# Exploring a minibinder against a halobacterial endonuclease domain protein

The target is a PD(D/E)XK endonuclease domain-containing protein from Halobacteria, or possibly one domain of it: METHRKGELTEAVAIAELKRRGVPVVVPFGDSERYDLVAEASGSFYRLQVKTGLFDGETVEFRGYSVHTNSRGNVHDQYEEDVDYFLVYCHDLEAMYLVDEDDVASNMRLRVAEPDVEQPSINWAEDYEFDEQWPRPGAPARN

The starting design is a 63-residue minibinder: PMTPEEALEFFLRQFRQLLARYEAEGNEEGAAEVRRDIAAVLAMPEESRAVQAFRQFADKLVR

In silico complex, binder last:
Amino acid sequence: METHRKGELTEAVAIAELKRRGVPVVVPFGDSERYDLVAEASGSFYRLQVKTGLFDGETVEFRGYSVHTNSRGNVHDQYEEDVDYFLVYCHDLEAMYLVDEDDVASNMRLRVAEPDVEQPSINWAEDYEFDEQWPRPGAPARN
Amino acid sequence: PMTPEEALEFFLRQFRQLLARYEAEGNEEGAAEVRRDIAAVLAMPEESRAVQAFRQFADKLVR
């Protein structure tokens, strides 16, 4: 109920942000598909699942296991390739990220602030910004 | 990314659902247009069908 309402808002914002960038997008008819959107780049089509990124002051966190997980009391399946990317929108930062589904096991944190203790394996949010990651043929704009 | 076959099957599925809706509503003009769009997609070279289907489907739905 509340989750559905949050997801609907995030999806609407994500669609608006895709359209602002000139990214063609289609919403599947009905609820039968396991992804939220299909977006196009240079004749290729990508299955996107929209996620709300929650900002805690240091990181943007989202869950990537709604399709499968090794959690107690659930289906323990291997990942299926039903999704190409997670399209993560963080309302607090008004930022959109593109994360390869294969890079996400369960939860993922995109770090914005410098950590108090140096970590050897950090997923920096700036490395996942949508504008840097979305497939772009030809010469990209300099802006 | 979706394979060309996956993308085409996805879009044809969307067209068929829209066609079924128009037929149920008695919207003969809408149904005829969707049938024409499907035919136009299938007339394209195989490697172009998914892109054509995408463009025509997007023009028919609000989102």

The target site combines a hydrophobic patch, including Val26, Pro28, Val38 and Phe45, with a loop carrying Phe29, Ser32 and Glu33. The binder meets it with its N-terminal loop and helices 1 and 3.

All complexes here are computer models, and the binding outcomes are predicted from them, not measured. Each variant is compared with the parent sequence, meaning the best design so far. Residues below belong to the binder unless marked as the target's.

## 1. What does M2W+Q14V do?

Met2, in the N-terminal loop, lies against target Val38, Phe45 and Arg47. Gln14, in helix 1, touches target Pro28 and hydrogen-bonds to the backbone of target Phe29.

The pair is predicted to weaken binding greatly, and the binder cannot be placed reliably. Tryptophan may be too bulky, and valine cannot make a side-chain hydrogen bond, so either could be responsible.

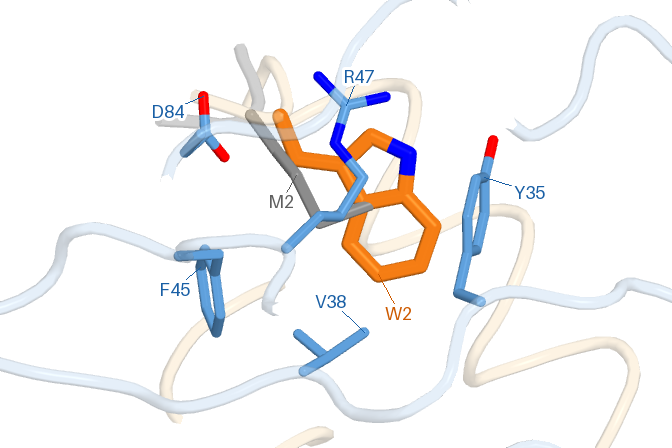
M2W near target Val38, Phe45 and Arg47, with the old side chain gray, the new one orange and target residues blue. In every panel, a dashed line is a polar contact in that particular model; only those that persist from model to model count as bonds in the text.

## 2. How does T3S+F15G+A58S fare?

Thr3 and Phe15 have no lasting target contact, while Ala58, in helix 3, grazes target Val26.

The variant ranks about the same, so the parent sequence stays. The new residues engage the target as little as the old ones, which may explain the tie, although Phe57 loses its contact with target Val26.

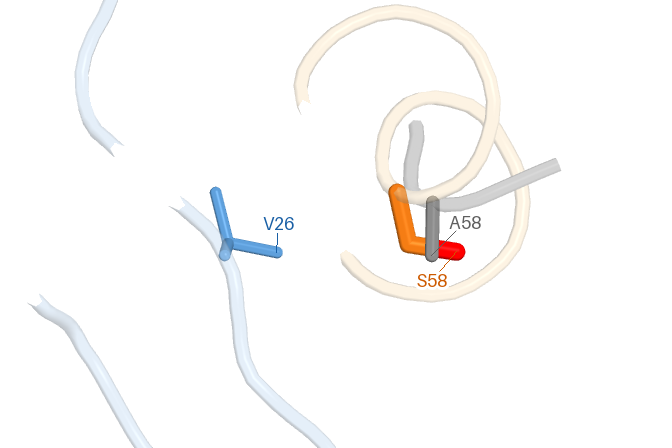
A58S beside target Val26.

## 3. What comes of T3S+Q17R+R36Q?

Gln17, in helix 1, rests against target Phe29. Neither Thr3 nor Arg36, in helix 2, steadily touches the target.

Predicted binding is essentially unchanged, and the variant is set aside. Arg17 keeps the old contact and adds a hydrogen bond to target Ser32 and a salt bridge to target Glu33, which also bonds with Gln14. The contacts do not explain why these additions bring no gain.

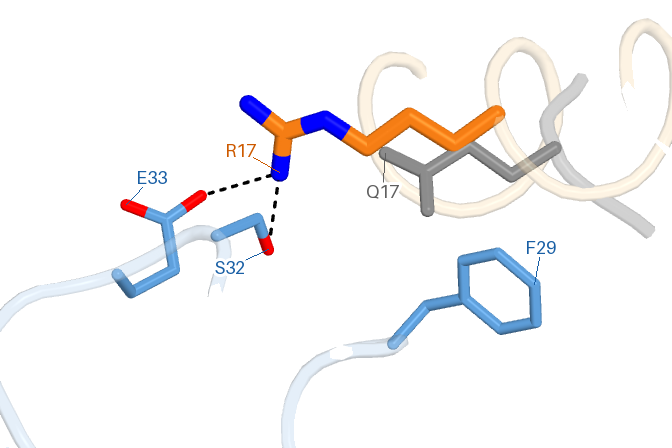
Q17R with target Phe29, Ser32 and Glu33.

## 4. What do the larger rings of F11W+A50F do?

Phe11, in helix 1, contacts target Val26 and Phe45. Ala50 meets the same target ring from helix 3.

The ranking hardly moves, and neither replacement is kept. Phe50 still touches target Phe45, but Trp11 has no stable partner and Phe57 leaves target Val26. The packing supplied by Phe11 may be dispensable.

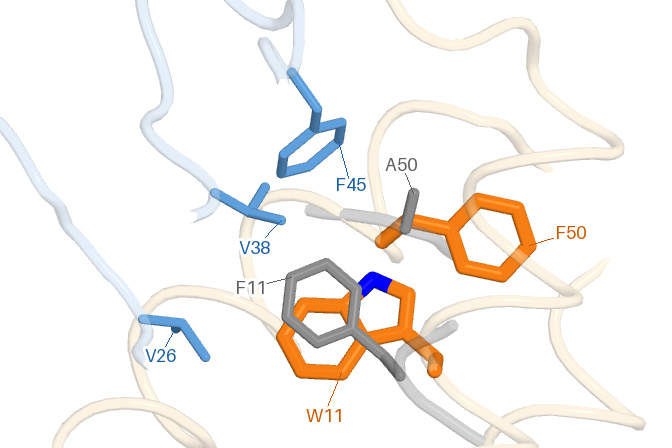
F11W+A50F with target Val26, Val38 and Phe45.

## 5. How does F11Y compare?

This adds a hydroxyl to the ring that contacts target Val26 and Phe45.

The replacement is predicted to strengthen binding, and this variant becomes the parent sequence. Tyr11 only brushes target Val26, while Asp59 gains a salt bridge to target Lys19. Glu6, Phe54 and Phe57 lose contacts with target Arg47, Pro24 and Val26, respectively. The benefit may come from a shift in how the binder sits.

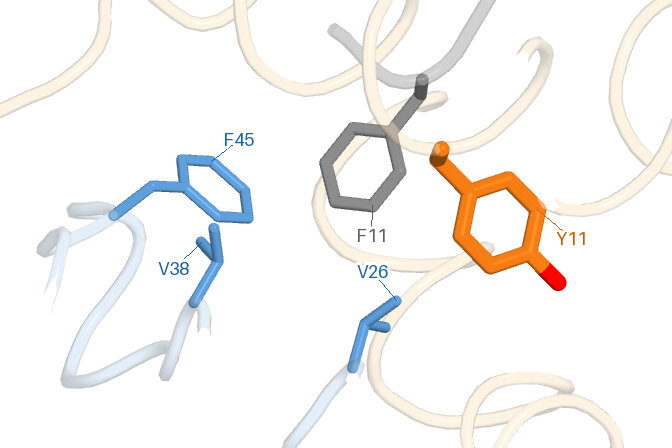
F11Y with target Val26, Val38 and Phe45.

## 6. What happens with A7L+F10W+A50F?

Ala7 and Ala50 both touch target Phe45. Phe10, in helix 1, nestles among target Val26, Pro28, Tyr35 and Val38.

This is a far poorer predicted binder, with no dependable bound arrangement. Enlarging three interface side chains probably crowds the patch. A50F was tolerated in variant 4, which casts some suspicion on the other two.

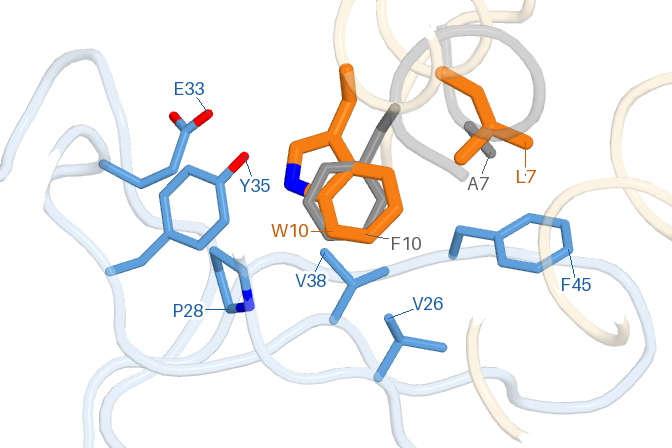
A7L+F10W with target Val26, Pro28, Tyr35, Val38 and Phe45.

## 7. Where does V51T+L61Y rank?

In helix 3, Val51 contacts target Gly43 and Phe45, and Leu61 contacts target Val26.

It ranks worse. Thr51 only skims target Glu40, Gly43 and Phe45, Tyr61 has no steady contact, and the bridge from Asp59 to target Lys19 disappears. More polar side chains may suit these largely nonpolar partners less well.

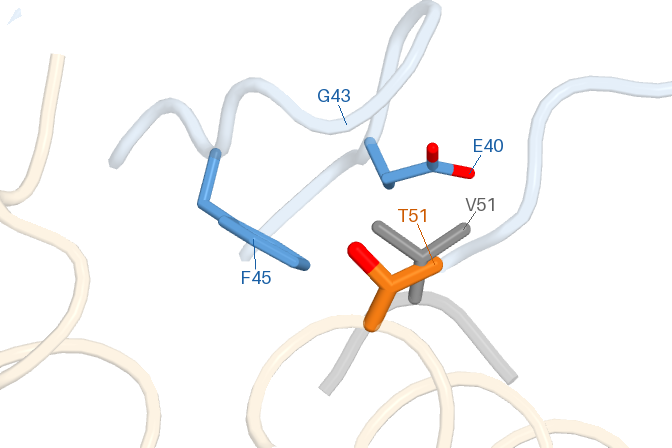
V51T with target Glu40, Gly43 and Phe45.

## 8. What is the effect of F54I+L61A?

Phe54, in helix 3, spans target Val26, Val38, Glu40 and Phe45. Leu61 also touches target Val26.

These replacements are predicted to diminish binding. Ile54 reaches only target Phe45, Ala61 loses contact, and the bridge to target Lys19 breaks. The smaller side chains probably cover too little of the hydrophobic patch.

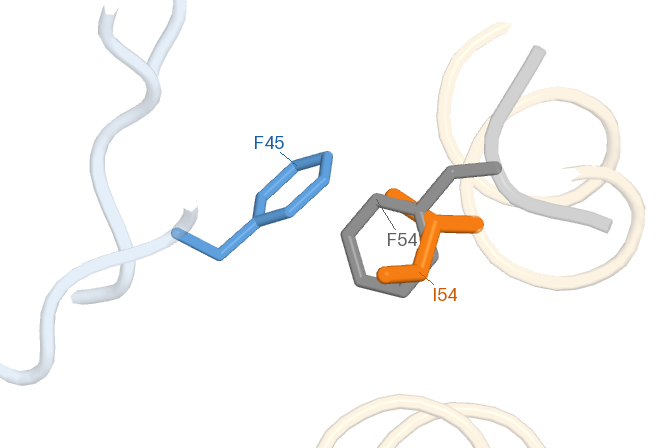
F54I beside target Phe45, with the old binder overlaid on the new pose.

## 9. What does P1S+Q17R+A58S change?

Pro1 touches target Tyr46, Gln17 meets target Phe29, and Ala58 lightly contacts target Val25 and Val26.

The variant is a better predicted binder, and all three replacements join F11Y in the parent sequence. Ser1 keeps its neighbor and adds a backbone hydrogen bond to target Asp84. Arg17 bonds with target Ser32 and Glu33, and Ser58 with the backbone of target Val25.

These polar links plausibly help together. Q17R and A58S each appeared in a neutral variant of the starting design, but the background has changed, so P1S cannot take sole credit.

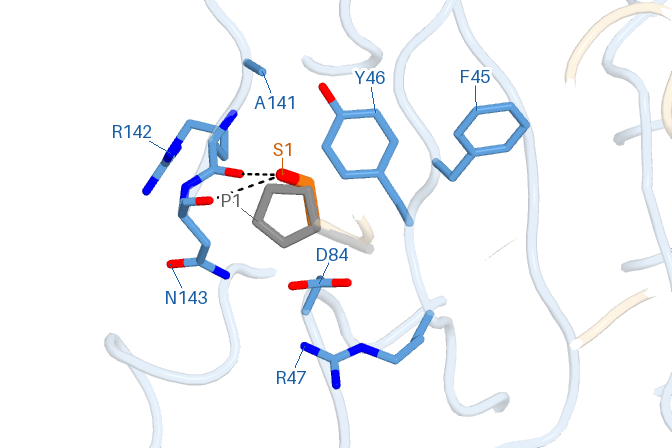
P1S with target Phe45, Tyr46, Arg47 and Asp84.

## 10. How does F10L fare?

Phe10 now contacts target Val26, Pro28, Glu33, Tyr35 and Val38.

Leucine here is predicted to weaken binding. It retains target Val26, Pro28 and Val38 but misses Glu33 and Tyr35. Gln14 and Arg17 also lose their hydrogen bonds to target Glu33 and Ser32, respectively. This single replacement suggests that the ring's shape and reach matter beyond its hydrophobicity.

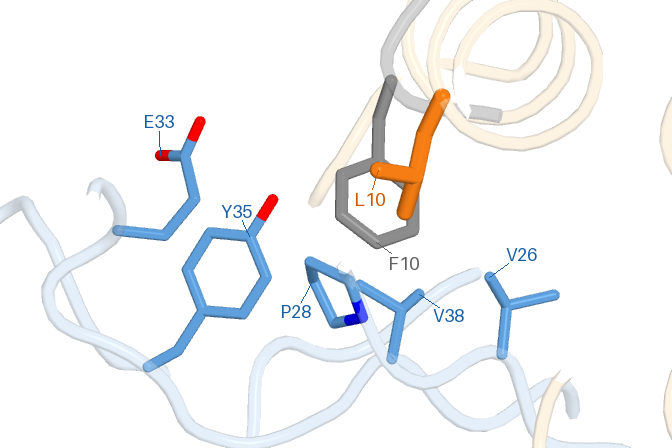
F10L with target Val26, Pro28, Glu33, Tyr35 and Val38.

## 11. What follows from A7I+V51L+R55S?

Ala7 and Val51 sit against target Phe45. Arg55, in helix 3, touches target Pro24 and forms a salt bridge with target Glu40.

The variant is inferior by the score. Ile7 holds on to target Phe45, Leu51 only grazes it, and Ser55 loses both partners. The missing charge pair is a plausible cause, though added bulk at the other positions could contribute.

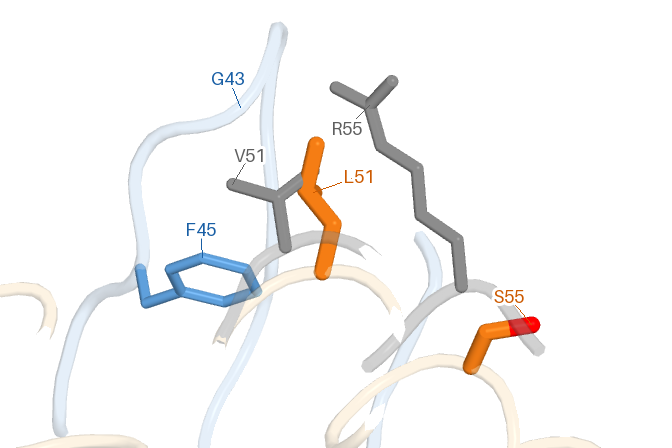
V51L+R55S with target Gly43 and Phe45, the old binder overlaid on the new pose.

## 12. How does Q14S+F54H+R55L compare?

Gln14 hydrogen-bonds to target Glu33 and the backbone of target Phe29. Phe54 covers the hydrophobic patch, and Arg55 pairs with target Glu40.

It ranks far worse, and its position on the target is uncertain. Serine is shorter, histidine more polar and leucine uncharged, so both helices may lose their hold at once.

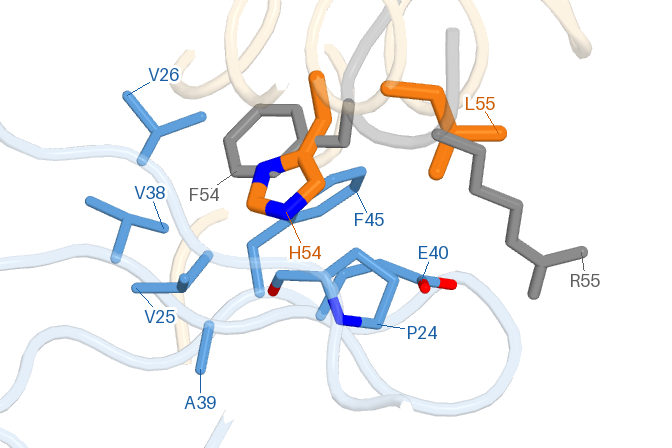
F54H+R55L with target Pro24, Val26, Val38, Glu40 and Phe45.

## 13. What does the charge reversal R21E do?

Arg21, in helix 1, leans against target Phe29.

Predicted binding stays about level, and the parent sequence keeps arginine. Glu21 touches the same ring, suggesting that this contact depends more on the side chain's carbon atoms than on its charge.

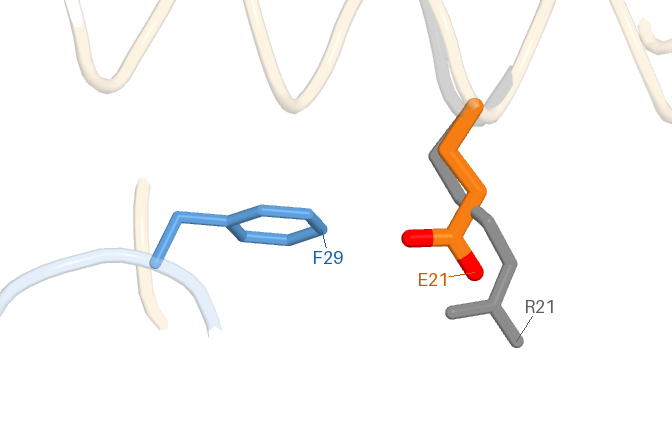
R21E beside target Phe29.

## 14. Where does L18I+F54L+L61A rank?

Leu18, in helix 1, contacts target Phe29. Phe54 spans target Val26, Val38, Glu40 and Phe45, while Leu61 skims target Val26 and Val27.

It ranks far below the parent sequence. Ile18 keeps its contact, but Leu54 misses both target valines and Ala61 disengages. Contacts with target Pro24 and Lys19 are lost too. As in variant 8, removing the Phe54 ring is a likely cause, although both variants also carry L61A.

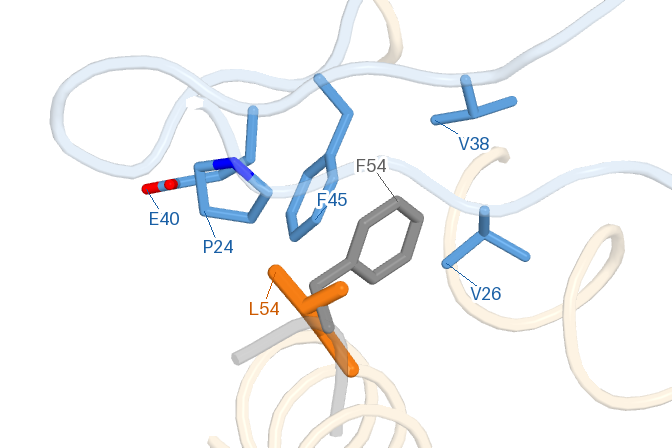
F54L with target Pro24, Val26, Val38, Glu40 and Phe45.

## 15. What comes of S1L+R17K+D59G?

Ser1 contacts target Tyr46 and Asp84. Arg17 engages target Phe29, Ser32 and Glu33, and Asp59, in helix 3, pairs with target Lys19.

The combination is predicted to diminish binding sharply. Leu1 preserves both contacts, but Lys17 lacks the bridge to target Glu33, and Gly59 scarcely reaches target Lys19. The lost salt bridges probably matter, and glycine may also destabilize the helix.

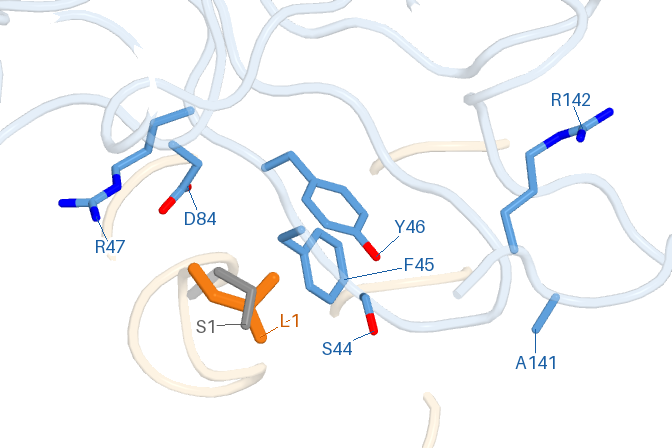
S1L with target Phe45, Tyr46, Arg47 and Asp84.

## 16. What happens with S1G+F10R?

Ser1 touches target Tyr46 and bonds to target Asp84 through its backbone. Phe10 sits among target Val26, Pro28, Glu33, Tyr35 and Val38.

The result is a much poorer predicted binder, with no trustworthy placement. Burying a charge among mostly nonpolar neighbors is probably costly, though an effect of Gly1 cannot be excluded.

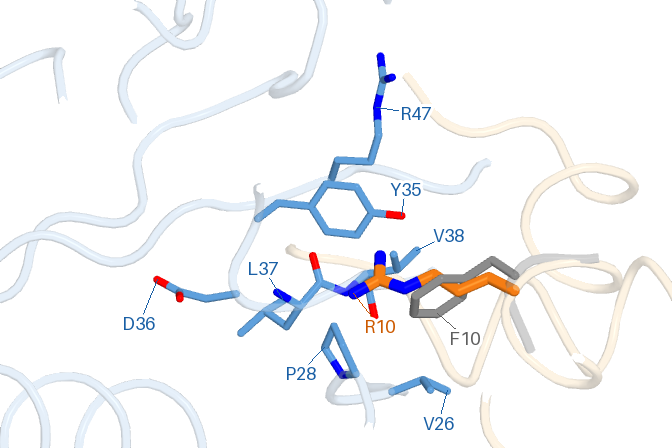
F10R with target Val26, Pro28, Tyr35 and Val38, the variant overlaid on the earlier design's pose.

## 17. What is the effect of Y11L+V62I?

In the current parent sequence, Tyr11 rests against target Val26. Val62, in the C-terminal loop, has no consistent target contact.

The pair is predicted to boost binding and is carried forward. Leu11 only brushes target Val26, but Ile62 settles against target Ile15, Val25 and Val27. Ser58 and Leu61 gain packing with target Pro24 and Val26, respectively. Isoleucine's extra carbon plausibly extends the hydrophobic interface, though neither replacement is tested alone.

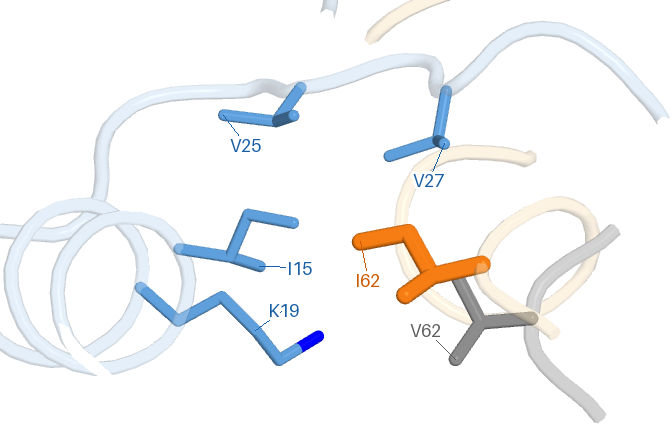
V62I with target Ile15, Lys19, Val25 and Val27.

## What does this target want from a binder?

The best design overall is variant 17, which carries P1S+F11L+Q17R+A58S+V62I relative to the start: SMTPEEALEFLLRQFRRLLARYEAEGNEEGAAEVRRDIAAVLAMPEESRAVQAFRQFSDKLIR

It ranks far better than the starting design, and its interface is modeled with confidence.

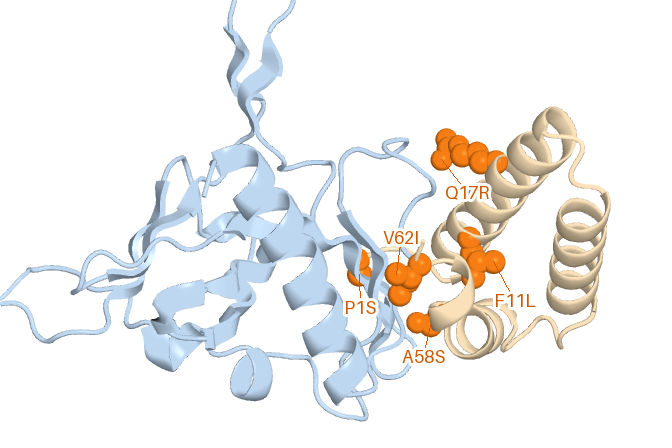
The final complex, with the target pale blue, the binder pale orange and side chains that differ from the start as orange spheres.

The predictions favor phenylalanine at binder positions 10 and 54, covering the patch around target Val26 and Val38. Every variant replacing either ranks worse, though only position 10 is tested alone. Met2, Ala7, Ala50 and Val51 surround target Phe45, while Ile62 extends the nonpolar contact to target Ile15, Val25 and Val27. Position 11 needs no aromatic ring, and position 21 accepts either charge.

Around this core, the predictions favor complementary charges: Arg13 and Arg17 for target Glu33, Arg55 for target Glu40, and Asp59 for target Lys19. Gln14 and Ser58 add hydrogen bonds to the target backbone.

Judging mostly from combined replacements, the models disfavor adding bulk at several core positions at once, shrinking either central phenylalanine or making it polar, and removing the salt bridges made by positions 17, 55 and 59.